# Fitting a nanobody to a helical repeat surface

A helical surface that mixes aromatic and aliphatic side chains with polar ones sets a binder two tasks: cover the greasy groups, and leave the polar ones access to water or a hydrogen-bond partner. Here that surface belongs to a tetratricopeptide repeat protein from Streptomyces tubercidicus, possibly a single domain of it.

Target sequence: CASTARLTMIATTGSCHLPGTTPHPLSRTNSLGQAKSWDTLGYTHHHLGHHTQAITCYQHAHNLFRDLGDRYHEADILTHLGDTHHAAGNARAAHDAWQHALAILTDLDHPDADTVHAKLAPHRDHAL

Starting nanobody: EVQLVESGGGLVQPGGSLRLSCAASGYTVSDYINGWYRQAPGKGREFVAAIAIGGLTLYADSVKGRFTISRDNSKNTVYLQMNSLRAEDTAVYYCAAISVDSPDDKYWGQGTQVTVSS

Computed backbone of the complex, before any changes:
Amino acid sequence: CASTARLTMIATTGSCHLPGTTPHPLSRTNSLGQAKSWDTLGYTHHHLGHHTQAITCYQHAHNLFRDLGDRYHEADILTHLGDTHHAAGNARAAHDAWQHALAILTDLDHPDADTVHAKLAPHRDHAL
Amino acid sequence: EVQLVESGGGLVQPGGSLRLSCAASGYTVSDYINGWYRQAPGKGREFVAAIAIGGLTLYADSVKGRFTISRDNSKNTVYLQMNSLRAEDTAVYYCAAISVDSPDDKYWGQGTQVTVSS
């Protein structure tokens, strides 16, 4: 299998395929649906207080949106990861996730950067 | 109207197996995230397993390798195959349907009791 095409195709299903091969489980539509499903499960677990499970779900969603090249949703997932780490008492992990989201949103010139920036200021306790 | 009806619960000895079913109506199971949760007496509702729209599955660490979630789209039904059951698996098991488009819209069944006891 071609290493570049293999890495792209494996990220969603773990399959090994030659360039130009179109196995049905590796379609972009299937990957997008899976990413949205993991995001939704992450949201559900976060609000149930199941922080470890929420983090796992958001990590799956992050990997899928990153592999799809969906930079806005990658940043959105990183924001959610930050929120979950914050709720779990993992202040440094929360800060790191929010900083990563902010970098992406700033590069996109997206107004959500302001919302994420606000999370960094109040949550550092000593960030002044 | 969305309805979820669980069945297949019962009393089983440790090491035994049960298959839970969740018959859905009012929606198509392949369009939703389908999950199983459980609640033991005096405890909160705990995630067990889920199947995403694209078919990928997620399991709680406590059930990995013992439980398998699946769905049969022709019967609009979601299953939980539970093998190697342990006393700590004793709970009311609930199936859930979660809308991707409206994640706050979660639908729950009434639950089915699973009891693992000698």

Every structure and effect reported here rests on computer prediction, not measurement. Numbering is sequential along each chain rather than by an antibody scheme, and residues belong to the binder unless marked as the target's.

At the outset, I33 in CDR1 and A50 in CDR2 cover target L41, while D104 in CDR3 hydrogen-bonds to target Y43. Framework residues Y37 and F47 lie against target H45. This nanobody is the first working design, and each round is compared with the best design so far.

## 1. A52→L + V100→A

A52 in CDR2 grazes target S37, and V100 in CDR3 rests on target K36. The pair seems to hurt predicted binding and is dropped. No reliable bound structure emerges, so the effects of enlarging one side chain and shrinking the other cannot be separated.

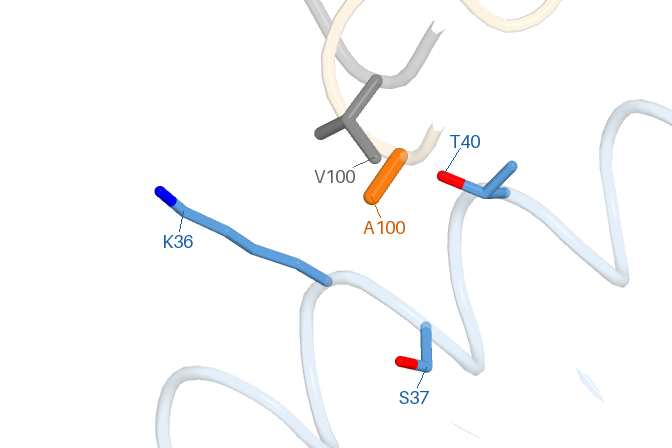
V100→A near target K36, S37 and T40, with the old side chain gray, the new one orange and target residues blue. Here and below, any dashes link polar atoms that lie close in one sampled model; only those that persist from model to model count as bonds in the text.

## 2. I33→D + G54→S

I33 covers target S37, T40 and L41, while G54 in CDR2 brushes target Q34. With these mutations, modelled binding would probably be compromised. The variant's placement is uncertain, though burying a carboxylate against leucine is a plausible cost.

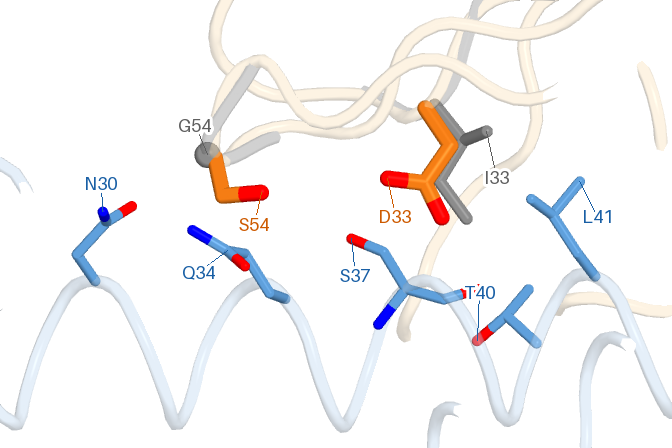
I33→D + G54→S near target Q34, S37, T40 and L41.

## 3. A50→Y + P103→F

A50 sits against target L41, and P103 in CDR3 against target T40 and Y43. The combination weakens predicted binding. There is no dependable complex to inspect, but aromatic rings may crowd places that smaller residues already fill.

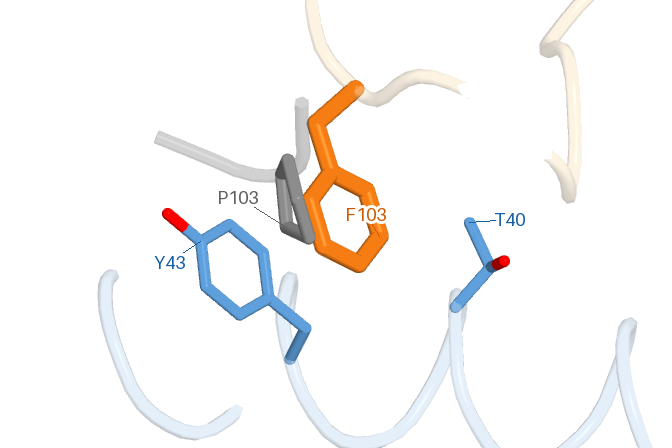
P103→F beside target T40 and Y43.

## 4. T57→P + V100→A

T57 in CDR2 just reaches target W38, and V100 leans on target K36. Computed affinity is flagged as down, with the binding geometry unresolved. Proline removes a backbone hydrogen-bond donor and could distort CDR2, although it is not tested alone.

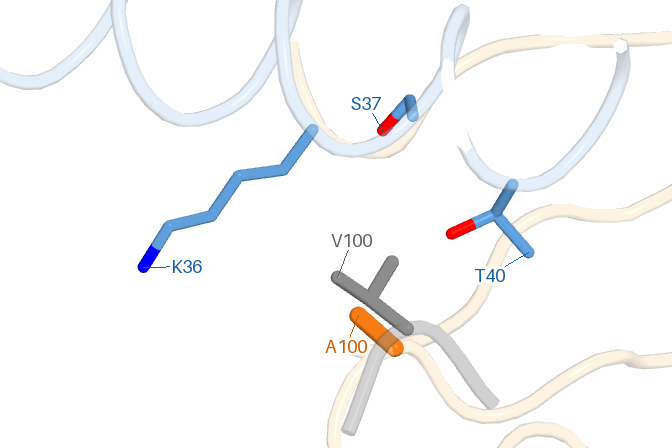
V100→A with target K36, S37 and T40.

## 5. A52→H + G54→H

A52 and G54 make only glancing contact, with target S37 and Q34 respectively. My read on the prediction is a probable loss in affinity. No clear arrangement results; two imidazole rings may be hard to accommodate so close together in this short loop.

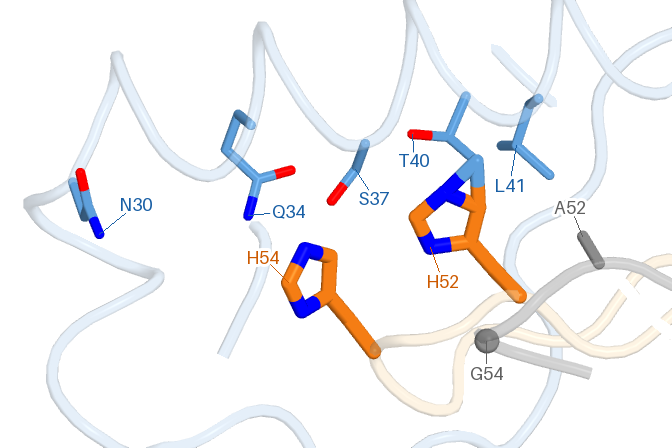
A52→H + G54→H near target N30, Q34 and S37.

## 6. G54→K + L56→V

Both CDR2 residues meet target Q34, G54 faintly and L56 more fully. In the model, this change seems to hurt binding and leaves the orientation in doubt. Lost glycine flexibility or the shorter reach of valine could be responsible.

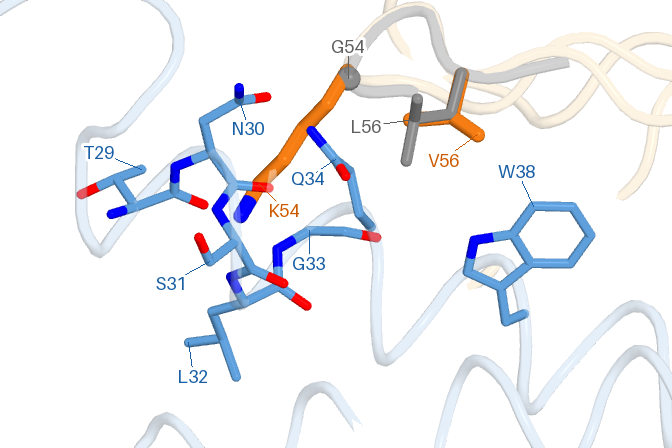
G54→K + L56→V near target N30, Q34 and W38.

## 7. L56→S + L58→S

L56 lies on target Q34, and L58 on target W38. If both became serine, predicted binding would probably suffer, so the starting sequence remains the working design. No trustworthy structure is available, but small hydroxyl side chains would presumably cover less of the target's indole ring and its surroundings.

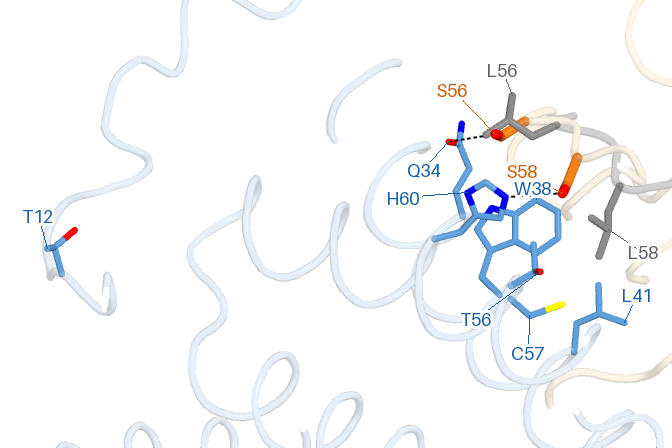
L56→S + L58→S near target Q34, W38 and L41.

## 8. I53→W + S102→Y

I53 in CDR2 skims target S37, while S102 in CDR3 has no consistent partner. The pair improves predicted binding, and both mutations enter the working design.

W53 spreads over target R28, G33 and S37, with a backbone hydrogen bond to the last. The nanobody shifts, and V100 gains a backbone hydrogen bond to target T40. Y102 still lacks a steady contact. The broad indole is therefore the likelier contributor, perhaps using the room beside the target glycine, but neither mutation is isolated.

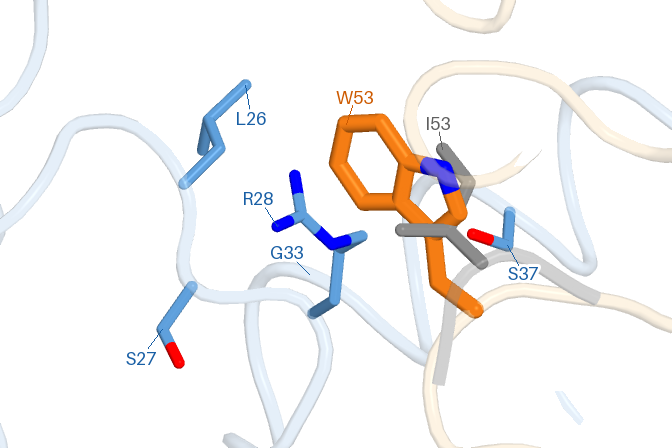
I53→W among target R28, G33 and S37.

## 9. W53→V + D104→G

W53 spans target R28, G33 and S37, and D104 both touches and hydrogen-bonds to target Y43. The flag on computed affinity points down, so both residues stay. The complex is poorly defined, but valine offers less surface than tryptophan and glycine has no carboxylate. Either loss could matter.

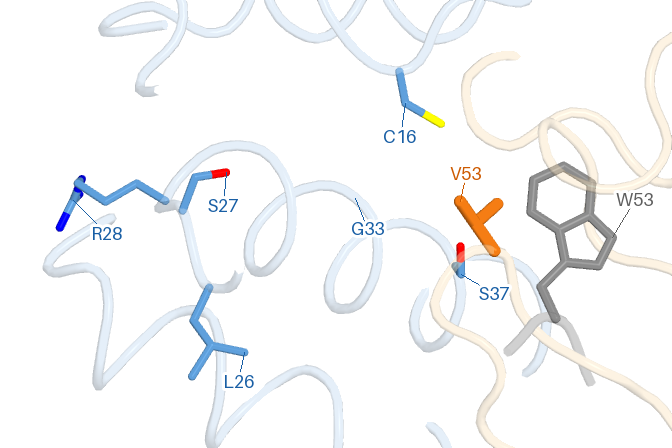
W53→V beside target R28, G33 and S37.

## 10. T57→I + S99→V

T57 lightly contacts target W38, as S99 in CDR3 does target T40. I read this one as a large loss in predicted affinity. No credible binding mode appears, and such faint original contacts do not explain the size of the drop.

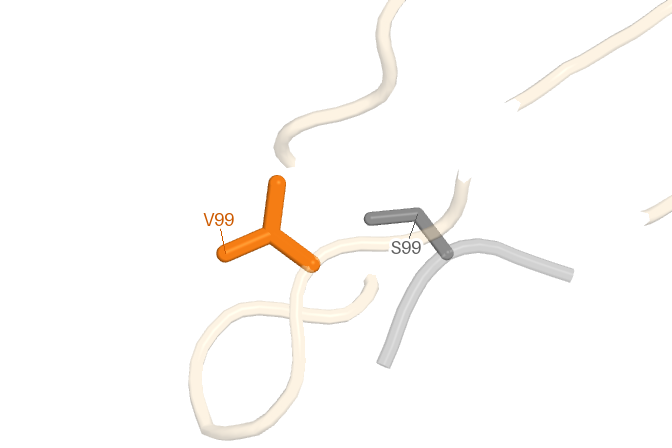
S99→V, with no target residue close enough to be drawn.

## 11. L56→F + D101→L

In the working design, L56 now rests on target W38, while D101 in CDR3 has no stable target contact. These mutations seem to hurt computed binding. With the fit undetermined, a poorly seated phenyl ring and an exposed leucine are only candidate explanations.

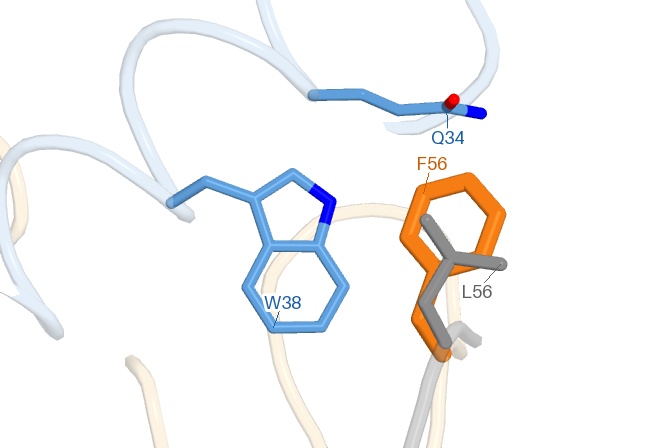
L56→F beside target Q34 and W38.

## 12. L56→I + P103→T

L56 contacts target W38, and P103 lies across target T40 and Y43. Were both replaced this way, modelled binding would probably be severely compromised. The structure is too uncertain to show why. Isoleucine branches closer to the backbone than leucine, and losing proline may loosen CDR3.

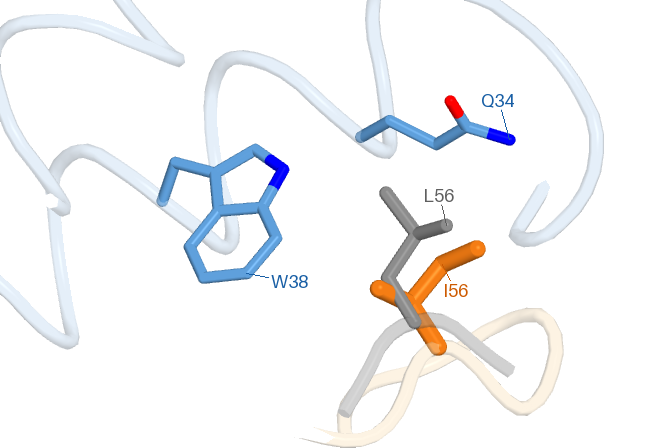
L56→I with target Q34 and W38.

## 13. L56→W + P103→L

The same contacts are involved: L56 with target W38, and P103 with target T40 and Y43. This bulkier pair greatly weakens predicted binding, and no convincing complex forms. Both replacements are hydrophobic, which suggests that shape or loop rigidity matters beyond greasiness.

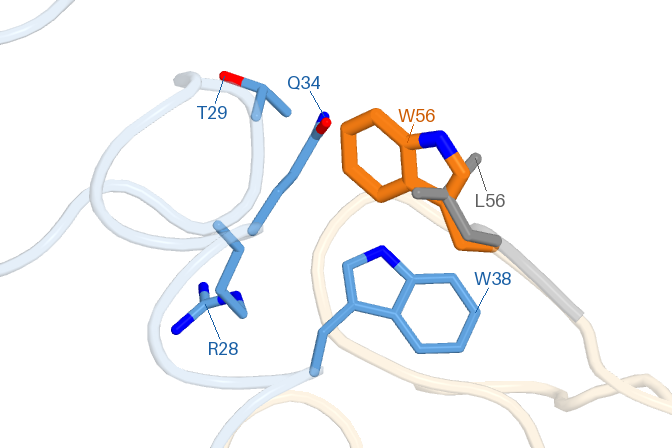
L56→W near target R28, Q34 and W38.

## 14. I98→E + V100→A

I98 in CDR3 grazes target T40, L41 and T44. V100 touches target K36 and forms a backbone hydrogen bond with target T40. Expected affinity is flagged as sharply down, leaving the round 8 working design in place. The variant has no settled position, but glutamate may be costly to desolvate beside target L41.

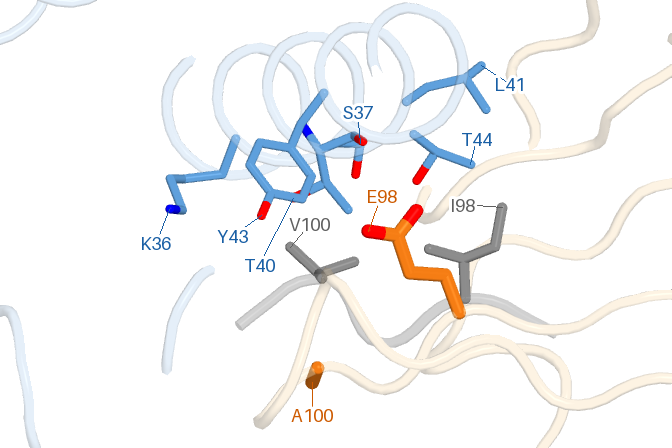
I98→E + V100→A near target K36, T40, L41 and T44.

## 15. A52→L + K106→L

A52 scarcely reaches target S37, and K106 in CDR3 lies against target T44. My read is a probable gain in computed affinity, and both mutations are carried forward.

L52 nestles against target W38 and L41, plausibly filling hydrophobic space that alanine leaves open. L106 keeps the contact with target T44, while P103 loses target T40. A52→L also appears in the losing pair of round 1, so its companion mutation or the changed background evidently matters.

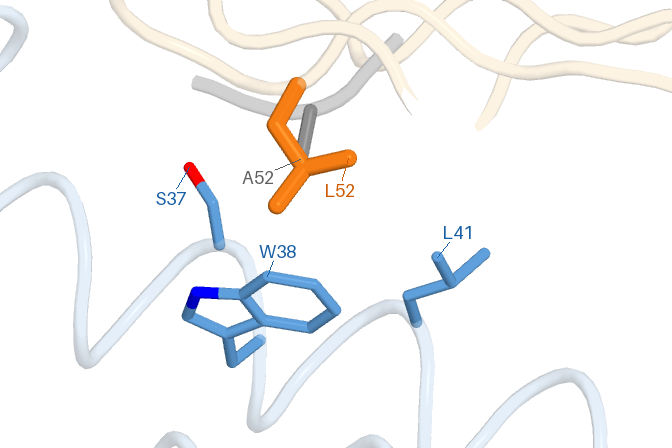
A52→L among target S37, W38 and L41.

## 16. S99→D + V100→A

S99 brushes target T40, while V100 rests on target K36 and has a backbone hydrogen bond to target T40. This pair seems to help predicted binding and joins the working design.

A100 swaps those roles, making the backbone hydrogen bond to target K36 and resting on target T40. D99 has no steady partner. Elsewhere, D31 in CDR1 gains contact and a backbone hydrogen bond with target R28, and F47 picks up target Q53. I33 loses target L41, and W53 loses its hydrogen bond to target S37.

The smaller alanine may let CDR3 settle differently. However, V100→A features in three losing pairs, so any benefit probably depends on its context.

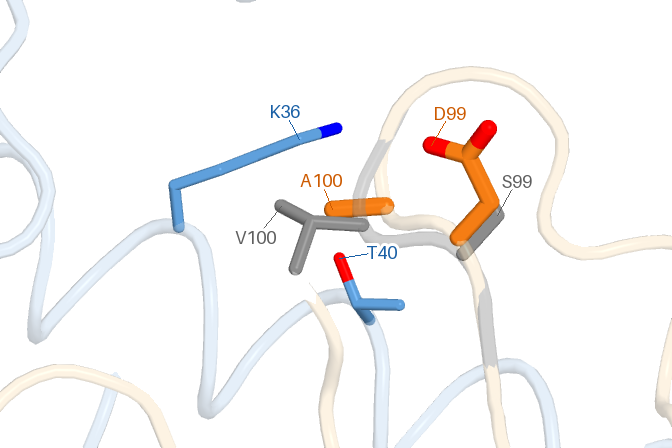
S99→D + V100→A beside target K36 and T40.

## 17. G54→S + D101→N

G54 now skims target R28. D101 lies against target T8 and M9 and hydrogen-bonds to the latter's backbone. With these mutations, predicted binding would probably be badly compromised, so neither is kept. No reliable geometry emerges. Asparagine may be a poorer partner for that backbone than charged aspartate, or the CDR2 turn may need glycine.

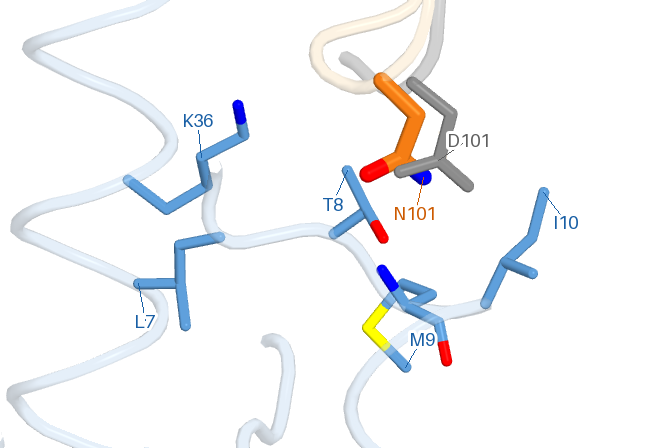
D101→N near target T8, M9 and I10.

## The resulting design

The best design is that of round 16, carrying A52→L + I53→W + S99→D + V100→A + S102→Y + K106→L. Its predicted binding is far better than the starting nanobody's, and its interface is modelled with confidence.

Final sequence: EVQLVESGGGLVQPGGSLRLSCAASGYTVSDYINGWYRQAPGKGREFVAAILWGGLTLYADSVKGRFTISRDNSKNTVYLQMNSLRAEDTAVYYCAAIDADYPDDLYWGQGTQVTVSS

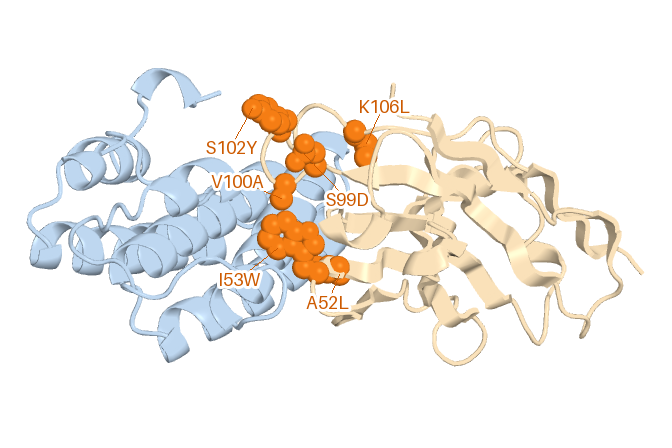
The whole final complex, with the target pale blue, the binder pale orange and side chains that differ from the start as orange spheres.

## What this target wants

The predictions favor a hydrophobic CDR2. A50 and leucines 52, 56 and 58 together cover target W38 and L41, while a broad aromatic at 53 spans target M9, R28, G33, K36 and S37.

In CDR3, they favor alanine at 100 in the company of D99, proline at 103 against target R6 and Y43, and aliphatic residues at 98 and 106 over target T44. Y102 ends up against target I10.

Aspartates supply polar anchors: D31 forms a salt bridge with target R28, D101 hydrogen-bonds to the backbone of target M9, and D104 to target Y43. I33 covers target S37 and T40, and framework Y37, R45 and F47 hold the region around target H45 and H50.

The predictions disfavor pairs that replace G54, L56, T57 or P103, put acids at 33 or 98, enlarge A50, make L58 polar, or remove the carboxylate at 101 or 104. Because every mutation comes with a partner, these preferences are provisional, and a substitution from a losing pair can still belong in a better design.